# Fitting a minibinder to RimM, side chain by side chain

The surface this binder covered on RimM, a ribosome maturation factor from Negativicoccus succinicivorans, combined hydrophobic strands, acidic loops and a helix near the C terminus. The 64-residue minibinder laid two helices against it and ran an extended tail along its strands.

Target sequence: MSTDMLVVGRIVAAHGVRGEVRLKPDTDRPEMLTALPHLYLGGNRYQIQSARFHKQMLIVQFKGITDRNAADALIGLWAELPREELPPRAQGQFYIVDLVGMEVVTESGTVLGTLQDVLQPGANDVFVVRGECEEILVPALKRVVSDIDLDAKRLTVTDEFWANYHEN

Starting binder: MTKKEKKLYELVKKEFKEFAKLNKILIGEIYYTEEQIDKAVISYVERRFNRKKRKKRLKLTKIN

In silico complex, binder last:
């Protein structure tokens, strides 16, 4: 069983007197939250009875949380999901949690290092690969990243990229 | 920023600038403003040196 929990938001306030809470989204995909059947708050699973957006916040009614006191007890808790309960990804998209830790190799078999992080500066994303001596930055482009094998935990970059990437 | 953090920041910022030149050669044009570079590198350094694991966020990347 996977133990990786991913934050999707945080309970920041009670909403009204009937047990609703305000959840501030903390994810690239806040729109997915309105369709979820449950969330984990403080490690416990809560069934969602309803969820709707209001001014960049999600107003959520959880089953069994029916008054202000019960709602107040949830304030401050992180809303999480385990990796395996995330919705399917679209083709060409990858959950960053699945990529961190992958071995990065060239098409010819040279091991460059381990994918450490993904930078999102605003244009194309950049994979940070940590080798023995230094960080290697790999653009998230099909011309550069020729294969991603999630089962083998291996990301392959083109030999063209590596031939042009070398120290001065 | 601590001394170690500043050292990593400067190293990765330098690598990012070389990376931007390389991408221009390989695929034509990818443009990052200095502000975009700075924010990304600072964020990476903060994540790298956070000894108590920050909670993992649900984030996706796209291969263009």
């Amino acid at each position: 069983m996977s133990t990786d929990m991913l934050v999707v938001g945080r309970i920041v306030a009670a909403h009204g007197v009937r047990g609703e809470v305000r959840l501030k989204p903390d994810t690239d995909r806040p729109e997915m939250l309105t369709a979820l059947p449950h969330l984990y708050l403080g490690g416990n699973r809560y069934q969602i009875q309803s969820a709707r957006f209001h001014k960049q916040m999600l107003i959520v009614q959880f089953k069994g949380i029916t008054d202000r006191n019960a709602a107040d007890a949830l304030i401050g808790l992180w809303a999480e999901l385990p990796r395996e309960e995330l919705p399917p990804r679209a083709q060409g998209q990858f959950y960053i949690v699945d990529l961190v830790g992958m071995e990065v190799v060239t098409e010819s078999g040279t091991v460059l290092g381990t994918l450490q992080d993904v930078l999102q500066p605003g244009a194309n994303d950049v994979f940070v690969v940590r080798g023995e001596c230094e960080e290697i930055l790999v653009p998230a482009l099909k011309r550069v990243v020729s294969d991603i094998d999630l089962d083998a935990k291996r990301l392959t970059v083109t030999d063209e990229f590596w031939a042009n990437y070398h120290e001065n | 920023m601590t001394k170690k953090e500043k050292k990593l920041y400067e190293l990765v910022k330098k690598e990012f600038k070389e990376f931007a030149k390389l991408n221009k050669i390989l695929i034509g044009e990818i443009y990052y403003t200095e502000e975009q570079i700075d924010k990304a590198v600072i964020s990476y350094v903060e994540r790298r040196f956070n000894r108590k694991k920050r909670k993992k966020r649900l984030k996706l990347t796209k291969i263009n």

All structures here were predicted, and every outcome came from scoring their interfaces, with nothing measured. Each variant was compared with the best design up to that point, called the parent.

## L22V

Leu22, in the binder's first helix, rested against target residues Phe161, Asn164 and Tyr165. With valine there, the variant matched the parent in silico and was not kept. Val22 missed Phe161 but held the other contacts, so a shorter hydrophobic side chain seemed sufficient.

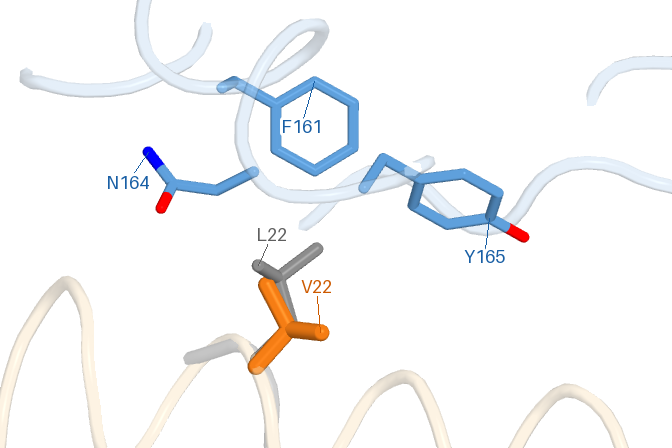
L22V beside target Phe161, Asn164 and Tyr165, with the old side chain gray, the new one orange and the target's residues blue. Throughout, dashed lines are the polar contacts of just the one model drawn; the text follows the consensus of the predictions, so the two can differ.

## I30L

The binder's loop residue Ile30 touched target Leu141. Replacing it with leucine made no real difference by the score, and isoleucine stayed. Leu30 leaned on target Asn124 instead, apparently an even trade.

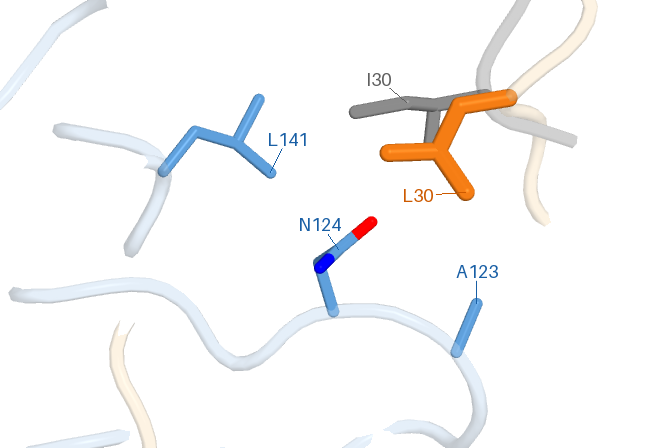
I30L with target Ala123, Asn124 and Leu141.

## E18K

Glu18, in the first binder helix, only grazed target Asn168. The lysine variant outperformed the parent in silico and took its place. Lys18 settled against Asn168, probably helped by its longer reach. A positive charge may also have suited this end of the target, which carries Glu160 and Glu167.

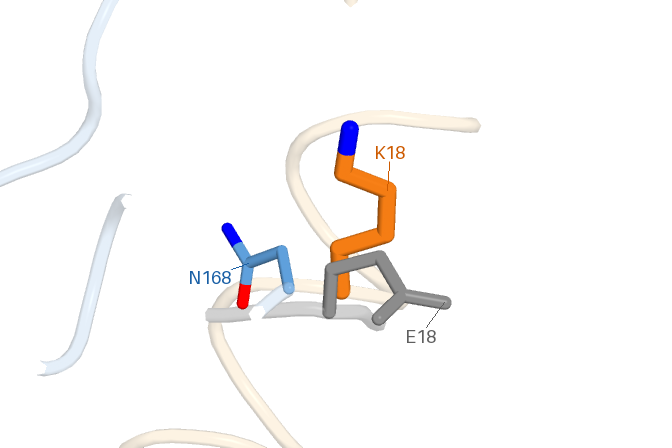
E18K with target Asn168.

## K55R

Lys55, in the binder's tail, lay on target Val7 and Trp78 and formed a salt bridge with Glu80. Arginine was expected neither to help nor to hurt, and was set aside. It kept the same partners, suggesting that either long, positive side chain could serve.

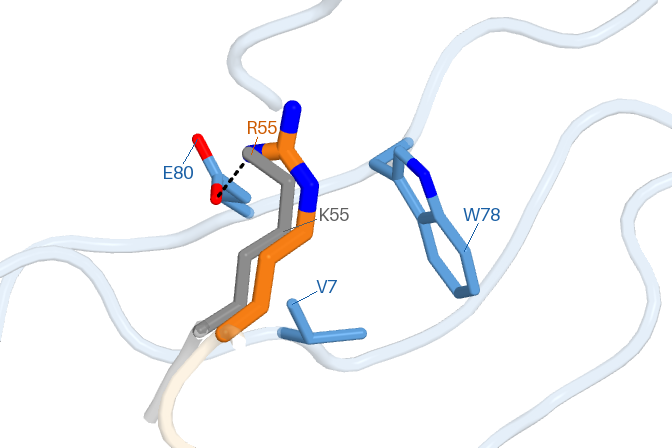
K55R with target Val7, Trp78 and Glu80.

## A40H

Ala40, in the second binder helix, sat against target Pro121. The histidine variant was inferior by the score and was dropped. His40 still touched Pro121, but binder Tyr32 lost its contact with target Ala123 and its hydrogen bond to the Asn124 backbone. The larger side chain probably disturbed the fit around this target loop.

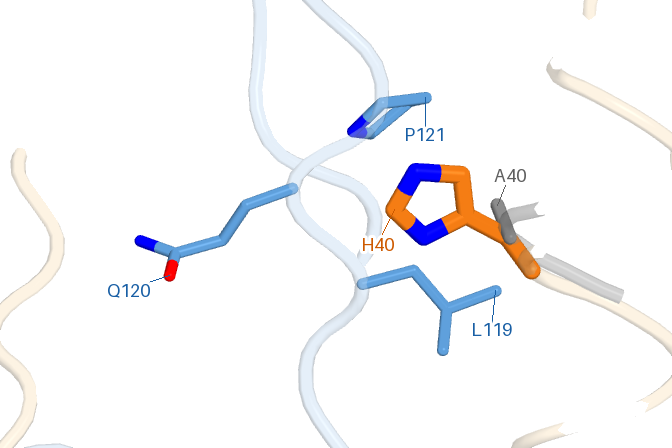
A40H with target Leu119, Gln120 and Pro121.

## F19M

Phe19, in the first binder helix, covered a hydrophobic patch formed by target Val126, Leu137 and Pro139. Methionine was expected to help binding, and this variant became the parent. Met19 covered the same patch, while binder Lys18 gained a hydrogen bond to the backbone of target Tyr165. A flexible chain may have let the helix seat better than a rigid ring did.

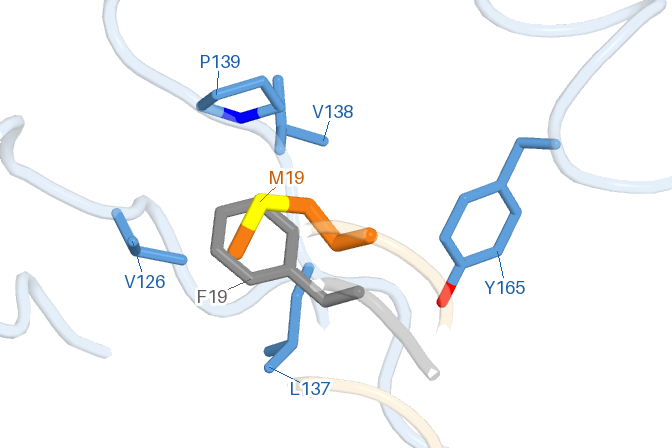
F19M with target Val126, Leu137, Val138, Pro139 and Tyr165.

## K59R

In the binder's tail, Lys59 touched target Asp28 and Ile96, pairing its backbone with the latter. The arginine variant ran level with the parent in silico and was not adopted. Arg59 left Asp28 for a salt bridge with target Asp117 and hydrogen bonds to Gln120 and the Val118 backbone. The cost of taking polar groups out of water may have offset these gains.

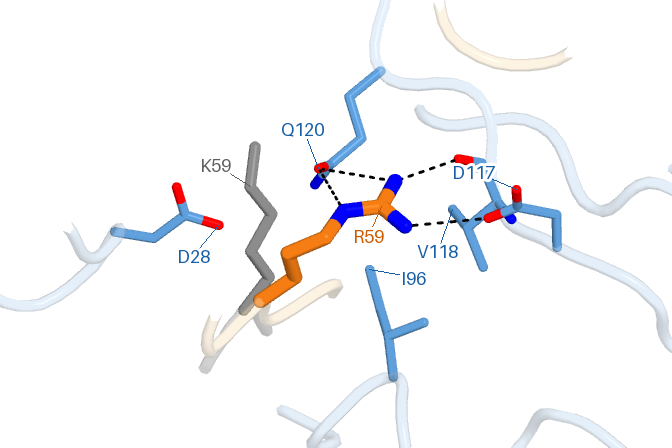
K59R with target Asp28, Ile96, Asp117, Val118 and Gln120.

## L8F

Leu8, early in the first binder helix, hardly reached target Glu135. Phenylalanine there was equivalent by the score, so leucine remained. The ring did meet Glu135, but binder Val12 lost its own contact with that residue, perhaps cancelling any benefit.

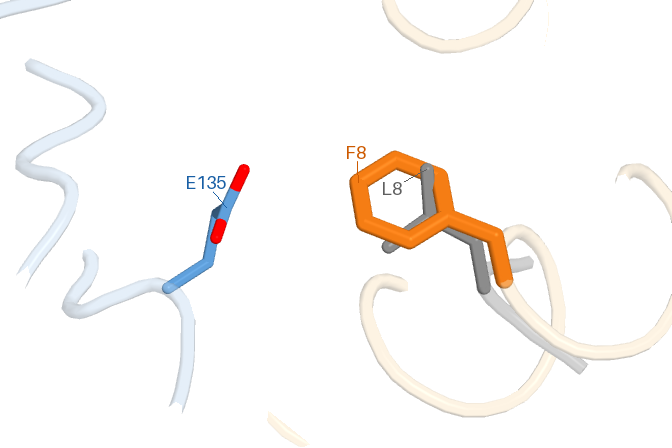
L8F with target Glu135.

## I30L on the newer parent

Binder Ile30 now touched both Asn124 and Leu141 of the target. Leucine again left the predicted binding essentially unchanged and was not retained. It met the same residues, so side-chain branching seemed to matter little here.

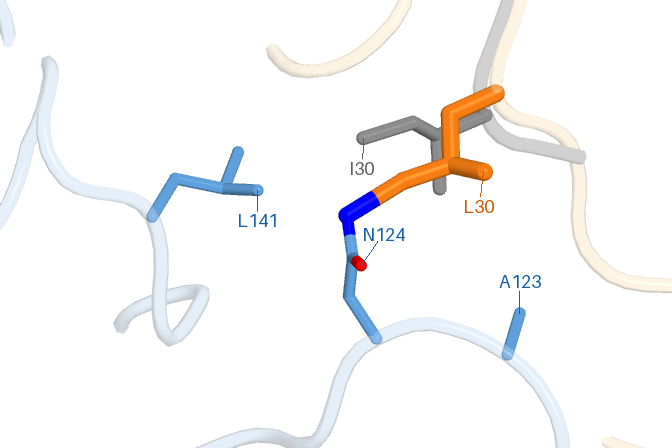
I30L with target Ala123, Asn124 and Leu141.

## A20L + L22V + K55R + K59R

Binder Ala20 had no lasting target contact. Leu22 lay on the target's C-terminal helix, Lys55 on Val7, Trp78 and Glu80, and Lys59 on Asp28 and Ile96. Together, the replacements were superior by the score, and all four were carried forward.

Val22 and Arg55 kept their predecessors' partners, Arg59 again reached target Asp117, Val118 and Gln120, and binder Arg57 gained a salt bridge to target Asp28. Leu20 made no steady contact, though leucine can stabilize a binder internally. It was never tested alone, and the other three had been neutral singly on earlier parents, so no one replacement could take the credit.

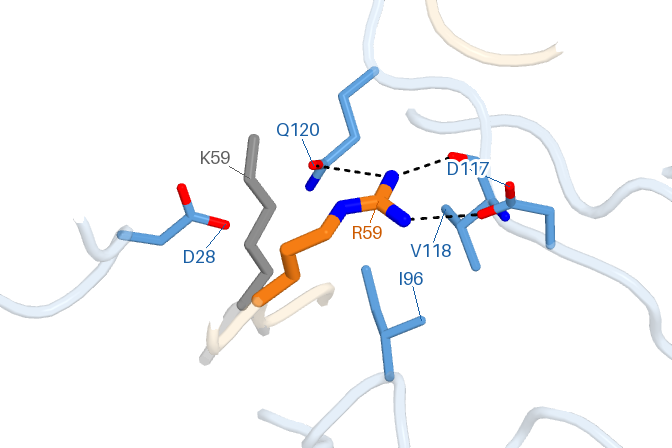
K59R in the combined variant, with target Asp28, Ile96, Asp117, Val118 and Gln120.

## N23K + Y32F + K56F + R59P

Binder Asn23 touched target Pro139, and Tyr32 hydrogen-bonded to the Asn124 backbone. Lys56 and Arg59 formed salt bridges with target Asp4 and Asp117, respectively. This variant underperformed by a wide margin in silico and was discarded.

Lys23 found target Asn124 and Leu141, but Phe32 lacked the hydroxyl for its hydrogen bond, and both salt bridges vanished. Binder residues 56 and 58 also lost their backbone pairing with target Val7. A loosened tail was a plausible cause, although the replacements could not be separated.

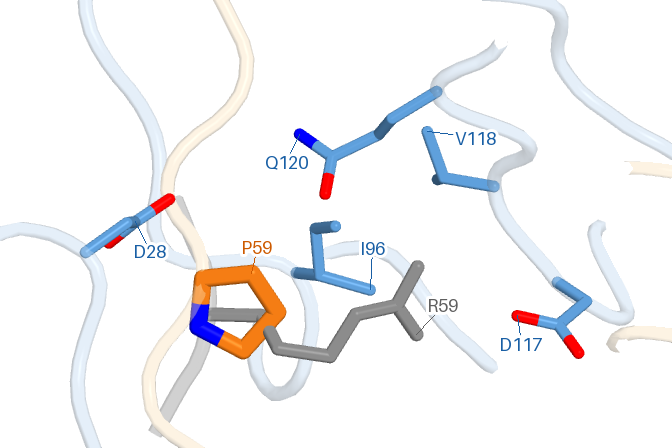
R59P with target Asp28, Ile96, Asp117, Val118 and Gln120.

## Y44H + R59Y + L60Y + K62T

Tyr44, in the second binder helix, lay on target Asp117, Leu119 and Val128 and hydrogen-bonded to Glu135. In the tail, Arg59 bridged to target Asp117, Leu60 touched Arg29, Gln93 and Tyr95, and Lys62 made only glancing contacts. The combination was expected to hurt, and the parent stood.

His44 hydrogen-bonded to Asp117 instead of Glu135, Tyr60 added a hydrogen bond to Tyr95, and Thr62 met Gln93. Tyr59, however, gave up arginine's polar links, and binder Arg57 lost its bridge to target Asp28. Removing positive charge beside an acidic surface may have contributed.

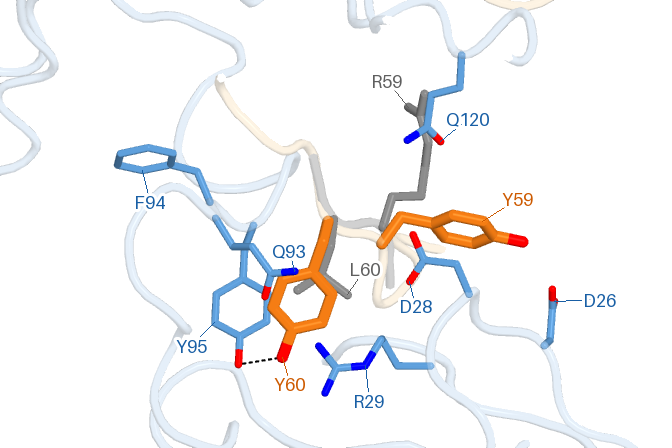
L60Y and R59Y with target Asp26, Asp28, Arg29, Gln93, Phe94, Tyr95 and Gln120.

## E15R + K56G + R57K + L60E

Binder Glu15 touched target Leu137 and hydrogen-bonded to Tyr165. Lys56 paired with target Asp4, Arg57 with Asp26 and Asp28, and Leu60 lay against Arg29, Gln93 and Tyr95. By the score, the variant tied with the parent, which was kept.

New salt bridges, from Arg15 to target Glu134 and from Glu60 to target Arg29, may have balanced the lost links to Tyr165, Asp4 and Asp28. Gly56 preserved the backbone pairing with target Val7, hinting that this mattered more than the lysine side chain.

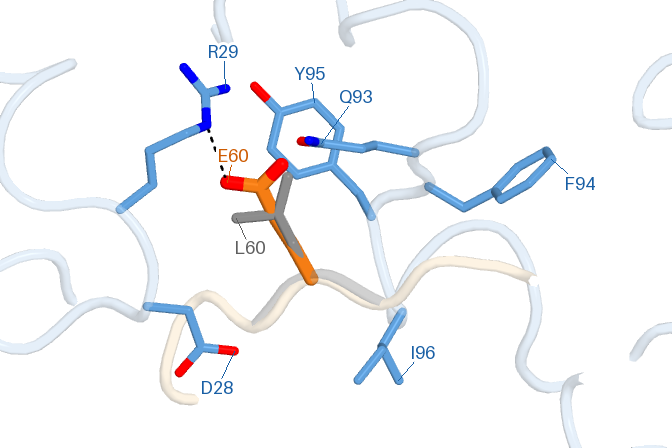
L60E with target Asp28, Arg29, Gln93, Phe94, Tyr95 and Ile96.

## L8N + F16Y + K18E + V22F

In the first binder helix, Leu8 brushed target Glu135, and Phe16 nestled among Leu119, Pro121, Val126 and Leu137. Lys18 and Val22 both touched the target's C-terminal helix. The variant was far inferior by the score and went no further.

Tyr16 shifted to target Val128 and Glu135, keeping only Leu137 of its old partners. Asn8 and Glu18 had no stable contacts, and Phe22 reached only Asn168. A hydroxyl in a hydrophobic site, a reversed charge and added bulk could each have helped displace the helix.

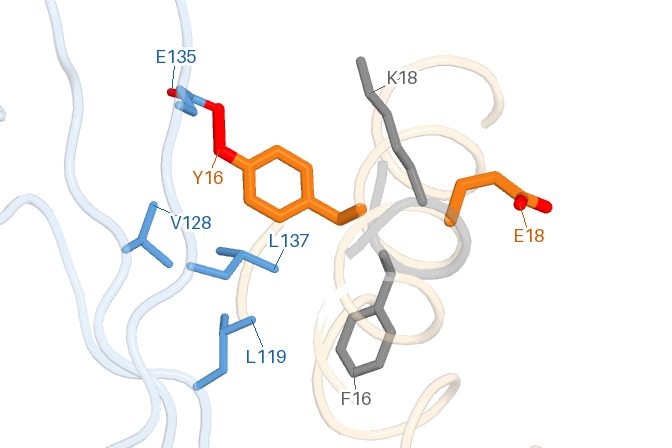
F16Y and K18E with target Leu119, Val128, Glu135 and Leu137, the old binder laid onto the new pose.

## K18L + M19F + V22Y + A40L

Binder Lys18 hydrogen-bonded to the backbone of target Tyr165, and Met19 covered Val126, Leu137 and Pro139. Val22 touched target Phe161, Asn164 and Tyr165, while Ala40 faced Pro121. These replacements were expected to hurt greatly, and none was kept.

Leu18 lost the hydrogen bond, Phe19 slid toward target Phe161 and Tyr165, and Tyr22 moved out to Asn164 and Glu167. Leu40 spread onto target Leu119 and Val126, while binder Phe16 lost Leu119. Crowding was a likely explanation, consistent with the single replacements at 19 and 40.

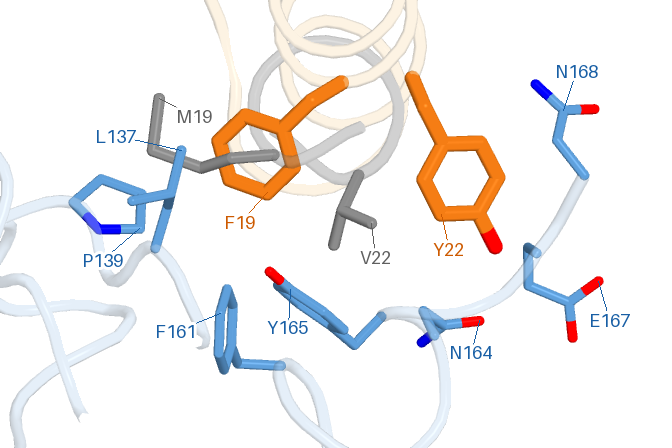
M19F and V22Y with target Leu137, Pro139, Phe161, Asn164, Tyr165, Glu167 and Asn168.

## I25V

Ile25, in the first binder helix, scarcely touched target Asn164. The valine variant performed on a par with the parent in silico and was not taken up. Val25 had no consistent contact, suggesting that this position contributed little.

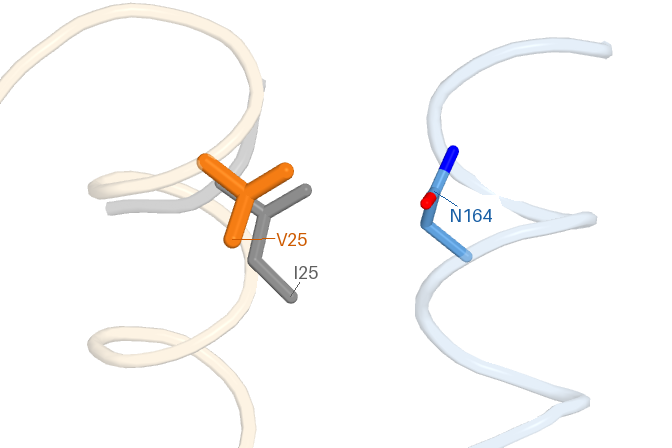
I25V with target Asn164.

## The best design

The best design carried E18K + F19M + A20L + L22V + K55R + K59R. It far outperformed the starting binder in silico, and its interface was predicted with confidence.

Final binder: MTKKEKKLYELVKKEFKKMLKVNKILIGEIYYTEEQIDKAVISYVERRFNRKKRRKRLRLTKIN

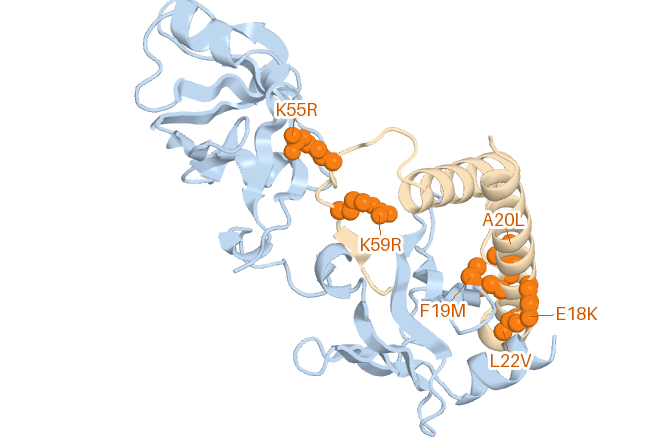
The whole final complex, with the target pale blue, the binder pale orange and side chains that differ from the start as orange spheres.

## What the predictions favor on RimM

The predictions favored hydrophobic cover for target Leu119, Pro121, Val126, Leu137 and Pro139, supplied by binder Phe16, a flexible Met19 and a small Ala40. Against the target's C-terminal helix, they favored lysine at binder position 18 and valine or leucine at 22. Binder Tyr32 and Tyr44 combined packing with hydrogen bonds.

The modelled tail paired its backbone with target Val7, Phe94, Ile96 and Ala140. Binder Leu58 and Ile63 filled hydrophobic sites, although neither was varied. Lysine or arginine at binder positions 55, 57 and 59 suited the acidic surface around target Glu80, Asp26, Asp28 and Asp117.

The clearest thing to avoid was bulk at binder position 40. Aromatic rings at 22, tyrosine at 16, and proline or tyrosine at 59 also looked unfavorable, but appeared only in combined variants. Extra contacts alone did not reliably improve predicted binding.